# Exploring a nanobody against a hemerythrin-like protein

The target is a putative hemerythrin-like metal-binding domain-containing protein from Alphaproteobacteria.

Target sequence: MTRLKWKDEYSVGDGEIDRQHQNLFSLIDRLEDHDLDASALAITFDKLDLYVGEHFADEEEKLIACNYDDLDAHIRQHNEFRDWLNTAKESFKSANEANMSIGSNVHDFLRDWLLSHILTADQAYKDWINK

Starting nanobody, numbered sequentially along the chain: EVQLVESGGGLVQPGGSLRLSCTASGMISGILAIGWYRQAPGNQRELAATILFGNFIFYADSVKGRFTISRDKNTVYLQMNSLKPEDTAVYYCHLRLRRGDRVISDYWGQGTQVTVSS

Computed backbone of the complex, before any changes:
């Protein structure tokens, strides 16, 4: 299992948001854990889903507070991810999948999405939240 | 308006094969999931196989290795091999569309009967 190595370029200049991003990558990395059985994998996915929702809400709150001018577009990206994640969560629970290859495949997608989001959409608000 | 048209069910002997197909028509955009659920008499509807946006495929443990789901545009197929009597059920096509931010619509086909009996 390869954990994401945090790089300074991932920072958005806010210590709390940066910590939340690191925690999200840690939760995503656990979806690939070789030692999880189906029950533990499902619990990890539920924790990730909850944390993502809370993180997006906290980030959006900061963007509202600083009157970020592209807030609506940012929220639309979050909602697209929320909707996909809810569907994936339901499909995983319905499939009753008990193997790491499914968790590993979802892990790569989630990590790539989150990193791309941080390096593009989140970088765009950097100067706004650090005024 | 969205419609799902299923075909391919029928009666087959144990060990046999069937191929289900389902074509979605109408205003089809924003597919989050397309796949197959099944319901045996006296049981709740359960997932058999589904394809998520991004081409992630989920199978129920009971069909893994015997069933193969595939998709060509708005048509989804379920190849069912090595069929067992416990596969006897009505198979429903399922489509989940993202219509907008937090606006999700689920659509179901009429169902096609699969019966595995000697």
């Amino acid at each position: 299992m390869t954990r994401l190595k945090w790089k300074d370029e991932y920072s958005v200049g806010d210590g709390e948001i940066d910590r939340q991003h690191q925690n999200l990558f840690s939760l995503i990395d656990r979806l690939e854990d070789h030692d999880l059985d189906a029950s533990a994998l499902a619990i990890t996915f539920d924790k990730l889903d909850l944390y993502v929702g809370e993180h997006f809400a906290d980030e959006e709150e900061k963007l509202i507070a600083c009157n970020y001018d592209d807030l609506d577009a940012h929220i639309r990206q979050h909602n697209e991810f929320r909707d996909w994640l809810n569907t994936a969560k339901e499909s995983f629970k319905s499939a009753n999948e008990a193997n790491m290859s499914i968790g590993s495949n979802v892990h790569d997608f989630l990590r790539d999405w989150l990193l791309s989001h941080i390096l593009t959409a989140d970088q765009a608000y950097k100067d706004w939240i650090n005024k | 308006e969205v419609q799902l048209v299923e075909s391919g069910g029928g009666l087959v002997q144990p060990g046999g094969s069937l191929r289900l197909s389902c074509t979605a028509s109408g205003m089809i955009s924003g597919i989050l999931a397309i796949g197959w659920y099944r319901q045996a008499p006296g049981n709740q509807r359960e997932l058999a196989a589904t394809i998520l946006f991004g081409n992630f495929i989920f199978y129920a443990d009971s069909v893994k290795g015997r069933f193969t789901i595939s998709r060509d545009k708005n048509t989804v197929y379920l190849q069912m091999n090595s069929l067992k009597p416990e596969d006897t059920a009505v198979y429903y096509c399922h489509l989940r569309l993202r219509r907008g931010d937090r606006v999700i619509s689920d659509y179901w086909g009429q169902g096609t009967q699969v019966t595995v009996s000697s």

Nothing here was measured: all structures and effects on binding are computed predictions.

## Phe58Asn/Tyr59Glu/Asp101Ser

In the binder's CDR2, Phe58 rests against target Ser91, Phe92, Ala95 and Ile102, while Tyr59 grazes Ala95. In CDR3, Asp101 touches target Arg76 and hydrogen-bonds to Asn79.

As a result of these replacements, much predicted affinity is lost. No reliable bound arrangement emerges, perhaps because a small, polar asparagine cannot cover the ring's largely nonpolar patch.

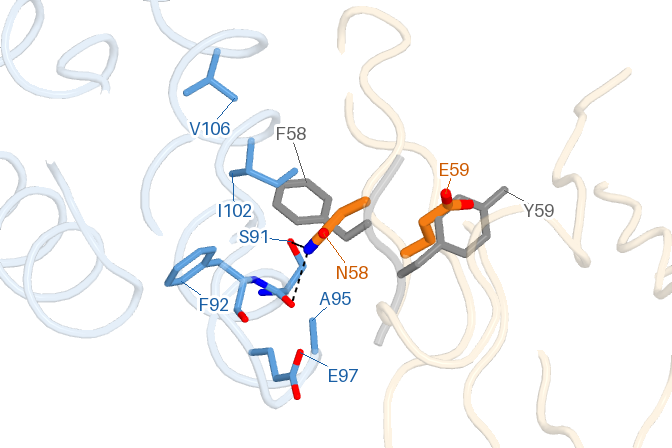
Phe58Asn/Tyr59Glu near target Phe92, Ala95 and Ile102, with old side chains gray, new ones orange and target residues blue. Here and below, any dashes link polar atoms that lie close in one sampled model; the text counts only contacts that most of the models share.

## Leu32Arg/Phe58Val/Tyr59Asn

This candidate changes the same two aromatics plus Leu32, a CDR1 residue lying against target Asp83 and Thr87.

According to the model, binding decreases sharply, and the nanobody's placement becomes uncertain. Valine keeps position 58 hydrophobic but may lack the reach of phenylalanine.

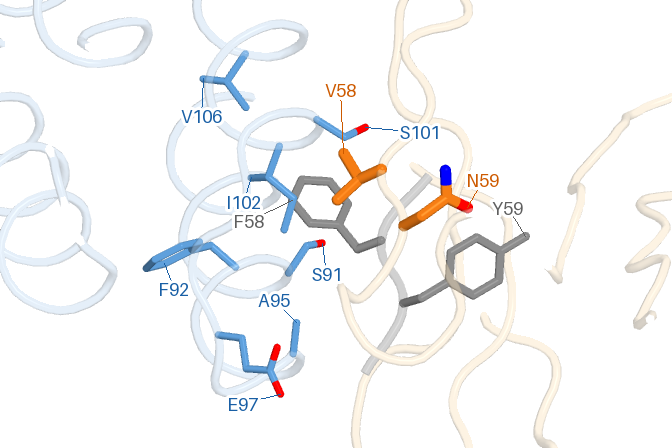
Phe58Val/Tyr59Asn beside target Ser91, Phe92, Ala95 and Ile102.

## Leu52Met/Arg98Lys

The binder's Leu52, in CDR2, nestles against target Trp84, Thr87 and Ala88. Its Arg98, in CDR3, touches target Glu80 and forms a salt bridge with Asp83.

In terms of predicted binding, this is a long step backward from the starting design, with no convincing complex. Both replacements are conservative, which suggests that shape matters as well as charge and hydrophobicity.

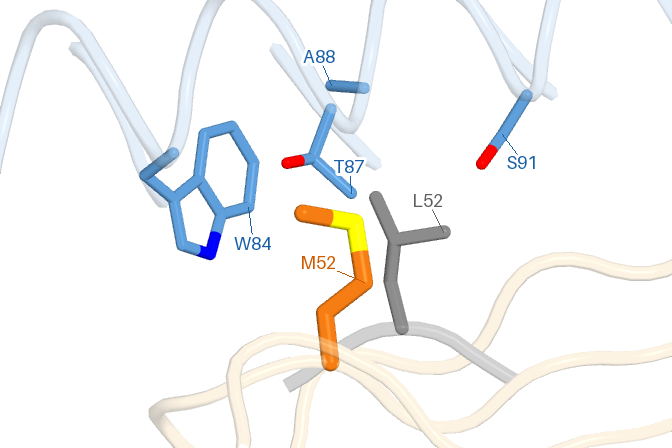
Leu52Met beside target Trp84, Thr87 and Ala88.

## Leu32Lys/Leu52Glu

Both binder leucines, which together cover the target helix from Asp83 to Ala88, become charged.

Predicted binding is greatly reduced, and the new contacts are unclear. Burying glutamate beside the target's Trp84 would plausibly be costly, since a charge prefers water.

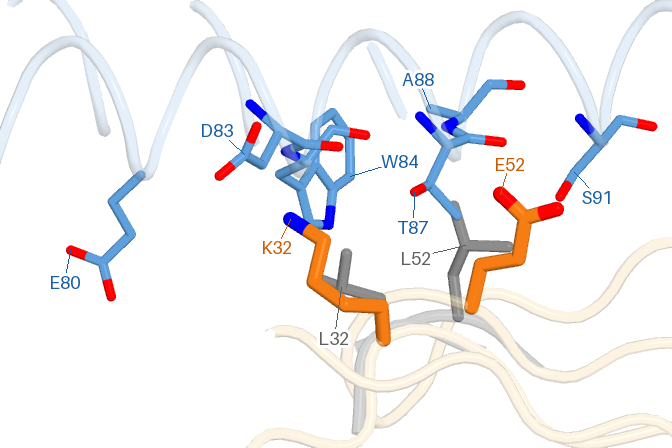
Leu32Lys/Leu52Glu laid onto the earlier pose, near target Asp83, Trp84 and Thr87.

## Tyr59Gln/Val103Glu

The binder's Tyr59 only brushes target Ala95, and its Val103, in CDR3, makes no lasting contact.

This variant seems, in the model, to bind more strongly than the starting design, and it becomes the best design so far. Gln59 lightly touches target Ala95, Asn99 and Ile102, while the binder's Glu103 finds no steady partner.

Nearby, framework Tyr37 now meets target Ser94, and framework Leu47 forms a backbone-to-backbone hydrogen bond with it. The binder's Phe58 trades target Ala95 for Ala88. A subtle reseating may explain the gain, though neither replacement can be credited alone.

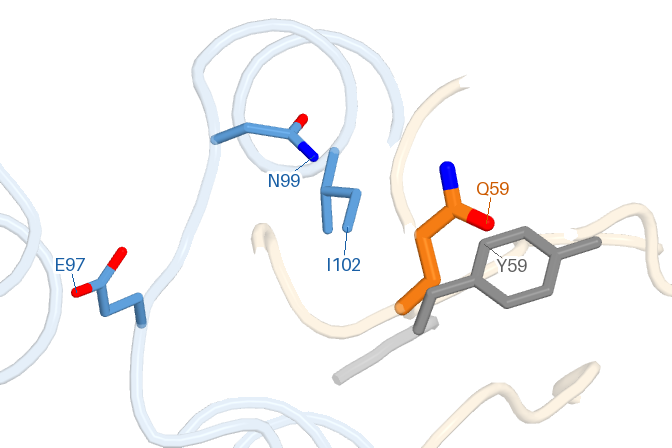
Tyr59Gln near target Glu97, Asn99 and Ile102.

## Phe56Trp/Phe58Tyr/Asp101Leu

With Gln59 and Glu103 carried forward, the binder's Phe56, in CDR2, contacts target Trp84, Asn105 and Phe109. Its Phe58 sits among target Ala88, Ser91, Phe92, Ile102 and Val106, and its Asp101 hydrogen-bonds to target Asn79.

Compared with the best design so far, this candidate produces far looser predicted binding and no settled pose. The larger aromatics may crowd their sites, and leucine's side chain cannot hydrogen-bond.

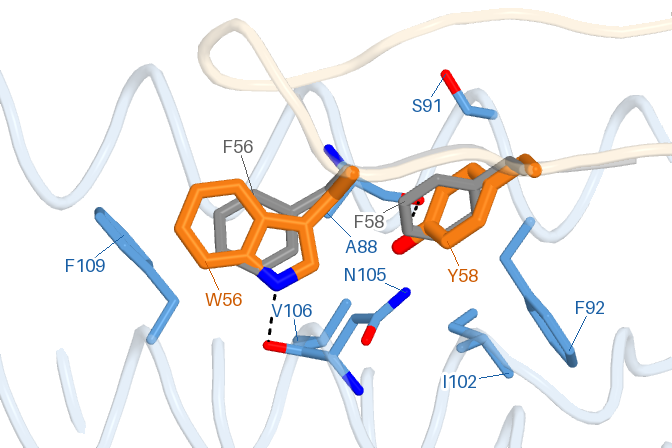
Phe56Trp/Phe58Tyr among target Phe92, Val106 and Phe109.

## Leu32Ile/Phe58Gly/Arg98Lys

The binder's Leu32 and Arg98 both meet target Asp83, while its Phe58 covers the patch around target Phe92.

These replacements cost a great deal of predicted affinity, leaving no dependable complex. Glycine removes the whole ring, making it a likely contributor.

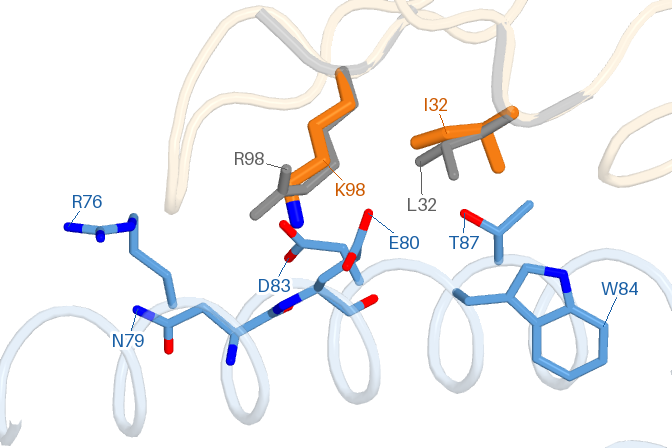
Leu32Ile/Arg98Lys laid onto the earlier pose, near target Glu80, Asp83 and Thr87.

## Leu32Glu/Phe58Ile

Here glutamate replaces the leucine next to target Asp83, and isoleucine replaces the ring next to target Phe92.

The model indicates a steep decrease in binding and cannot place the nanobody securely. Repulsion from Asp83 and poorer filling of the ring's site are both plausible causes.

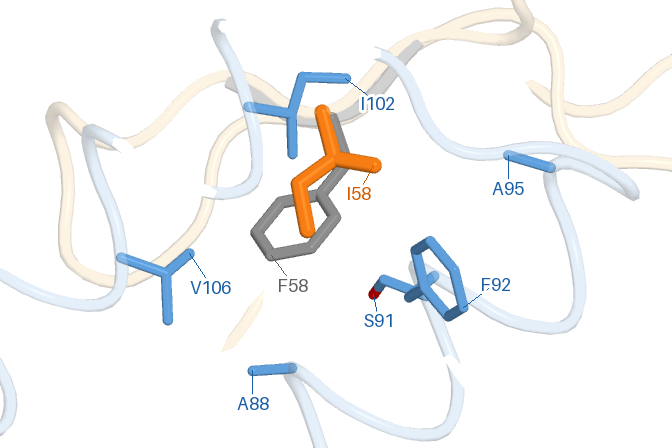
Phe58Ile laid onto the earlier pose, among target Ala88, Phe92 and Ile102.

## Leu32His/Leu52Tyr/Ile104Glu

The binder's Leu32 and its CDR3 residue Ile104 lean on target Asp83, while its Leu52 adjoins target Trp84.

For predicted binding, this is a major retreat from the best design so far. No clear pose results, but tyrosine may be too bulky, and glutamate could repel Asp83.

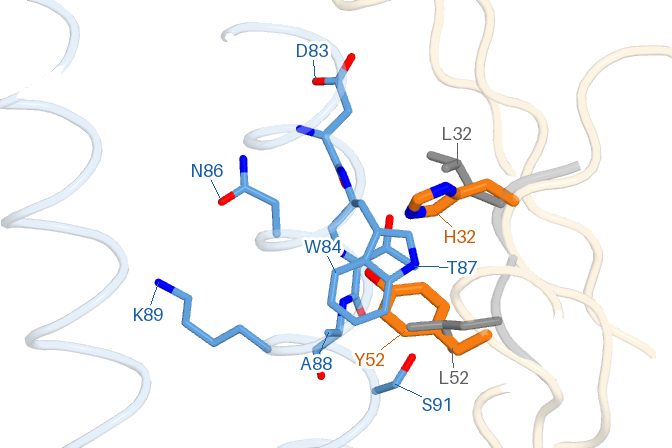
Leu32His/Leu52Tyr laid onto the earlier pose, near target Asp83, Trp84 and Ala88.

## Gln59Tyr/Asp101Glu/Asp106Asn

The binder's Gln59, skimming target Ala95, Asn99 and Ile102, reverts to tyrosine. In CDR3, Asp101 bonds to target Asn79, whereas Asp106 has no regular partner.

Modelled binding after these replacements is much reduced, with no trustworthy contacts to explain it. The reversal may undo the earlier gain, or the longer glutamate may fit Asn79 poorly.

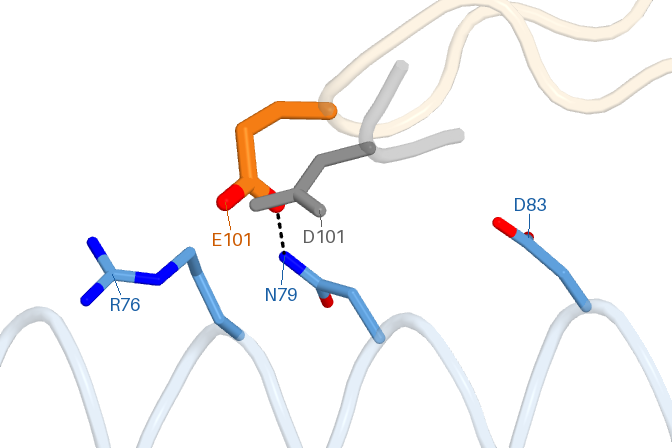
Asp101Glu near target Arg76, Asn79 and Asp83.

## Arg96Lys/Arg98Lys/Ile104Thr

In CDR3, Arg96 hydrogen-bonds to target Thr87 and pairs with Glu90. The binder's Arg98 and Ile104 both contact target Asp83.

This variant appears to bind far less strongly in the model than the best design so far. Both salt bridges survive, but the Thr87 hydrogen bond disappears. Target Asp83 hardly meets the binder's Thr104, and loses both its contact with Leu32 and its backbone hydrogen bond from the binder's Arg102. Keeping the charges is apparently not enough.

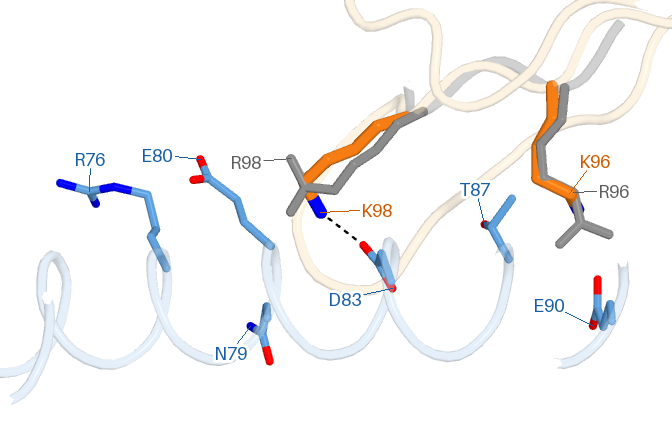
Arg96Lys/Arg98Lys facing target Glu80, Asp83, Thr87 and Glu90.

## Leu32Val/Gln59Phe

This candidate shortens the leucine against target Asp83 and puts a ring in place of the glutamine near target Asn99.

The pair yields much looser computed binding than the best design so far, without a well-defined complex. Valine may fall short of Asp83, or this edge of the site may disfavor an aromatic at binder position 59.

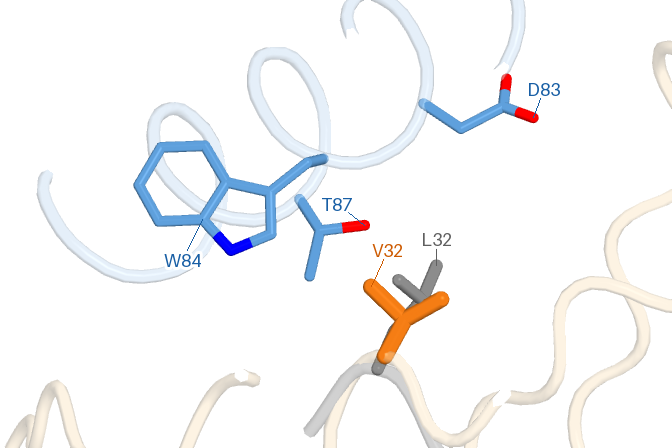
Leu32Val beside target Asp83, Trp84 and Thr87.

## Arg98Lys/Arg102His

Both CDR3 arginines form salt bridges with target Asp83. Arg102 also makes a backbone hydrogen bond to it, touches target Asn79 and sits near the target's like-charged Arg82.

With these replacements, predicted affinity falls. Lys98 keeps arginine's contacts, but His102 only hydrogen-bonds to Asn79, which the binder's Asp101 now releases. The lost interactions probably outweigh any relief from repulsion.

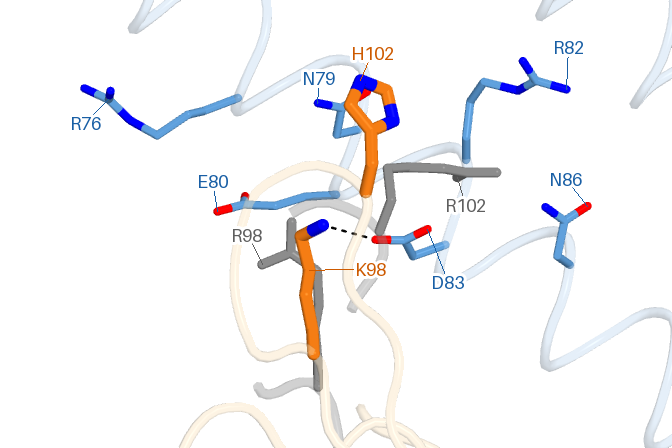
Arg98Lys/Arg102His near target Asn79, Arg82 and Asp83.

## Gly30Asn/Phe53Pro/Phe56Val

Gly30, in CDR1, has no stable target contact. In CDR2, Phe53 lies against target Trp84 and makes a backbone hydrogen bond to it, while Phe56 touches target Trp84, Asn105 and Phe109.

According to the model, binding increases greatly, making this the best design so far. Pro53 keeps both Trp84 interactions, Val56 adds target Val106 to the existing partners, and Asn30 still makes no steady contact.

These modest contact changes hardly explain so large a gain. Proline may stiffen the loop and valine may fit more snugly, but no candidate separates the three replacements.

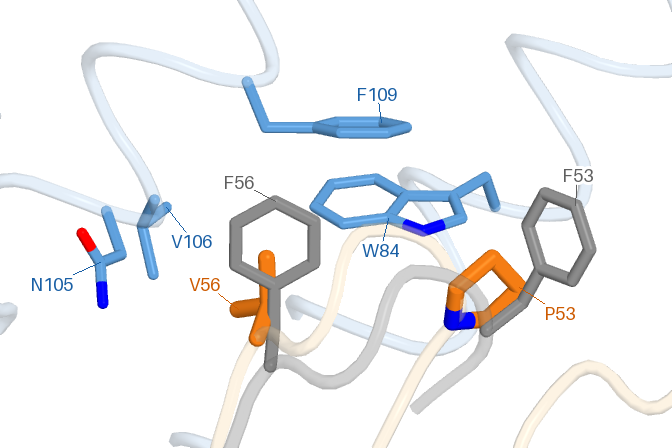
Phe53Pro/Phe56Val beside target Trp84, Asn105, Val106 and Phe109.

## Leu32Phe/Leu52Trp/Arg96Ile

The binder now also carries Asn30, Pro53 and Val56. Its Leu32 still meets target Asp83, its Leu52 target Trp84, Thr87 and Ala88, and its Arg96 target Thr87 and Glu90.

In predicted binding, this is a large step down from the best design so far, and the pose is unresolved. Isoleucine cannot form a salt bridge, and the two rings may crowd the helix.

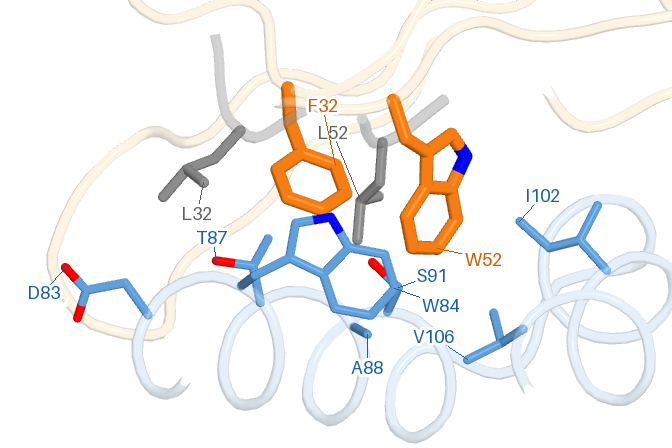
Leu32Phe/Leu52Trp near target Asp83, Trp84, Thr87 and Ala88.

## Leu52Trp/Val56Gln

The binder's Leu52 and Val56 share target Trp84, with Val56 also reaching target Asn105, Val106 and Phe109.

Binding is expected to be greatly reduced. Trp52 gains target Val106 and a hydrogen bond to Ser91 but leaves Thr87, while Gln56 merely grazes Asn105 and Phe109. The binder's Pro53 loses its hydrogen bond, and its Phe58 loses target Ala88. Tryptophan may wedge CDR2 away, and polar glutamine may suit this patch poorly.

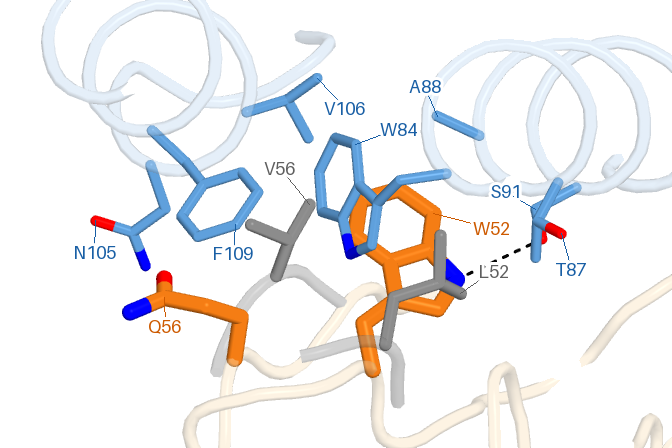
Leu52Trp/Val56Gln among target Trp84, Ser91, Val106 and Phe109.

## What this target wants from a binder

The best design overall carries Gly30Asn/Phe53Pro/Phe56Val/Tyr59Gln/Val103Glu. It is predicted to bind far better than the start, through a confidently modelled interface.

Final sequence: EVQLVESGGGLVQPGGSLRLSCTASGMISNILAIGWYRQAPGNQRELAATILPGNVIFQADSVKGRFTISRDKNTVYLQMNSLKPEDTAVYYCHLRLRRGDREISDYWGQGTQVTVSS

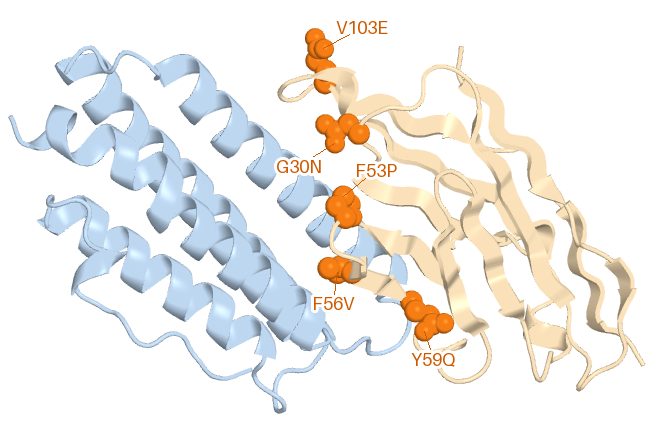
The final complex, with the target pale blue, the binder pale orange and side chains that differ from the start as orange spheres.

The predictions favor a closely fitting, hydrophobic CDR2: Leu52, Pro53 and Val56 around the target's Trp84, and the Phe58 ring against the target's Phe92. Polar Gln59 is accommodated at the edge, where framework Asp61 and Lys64 hydrogen-bond to target Met100 and Ser101, respectively.

Along the target's acidic stretch, they favor binder arginines: Arg96 for target Thr87 and Glu90, and Arg98 and Arg102 for target Asp83. The binder's Leu32 and Ile104 flank that aspartate, while its Asp101 hydrogen-bonds to target Asn79.

The predictions argue against bulk or charge at binder position 52, replacing Leu32, Phe58 or Asp101, and treating lysine as equivalent to arginine. Every candidate combines several replacements, so these preferences for single positions remain inferences.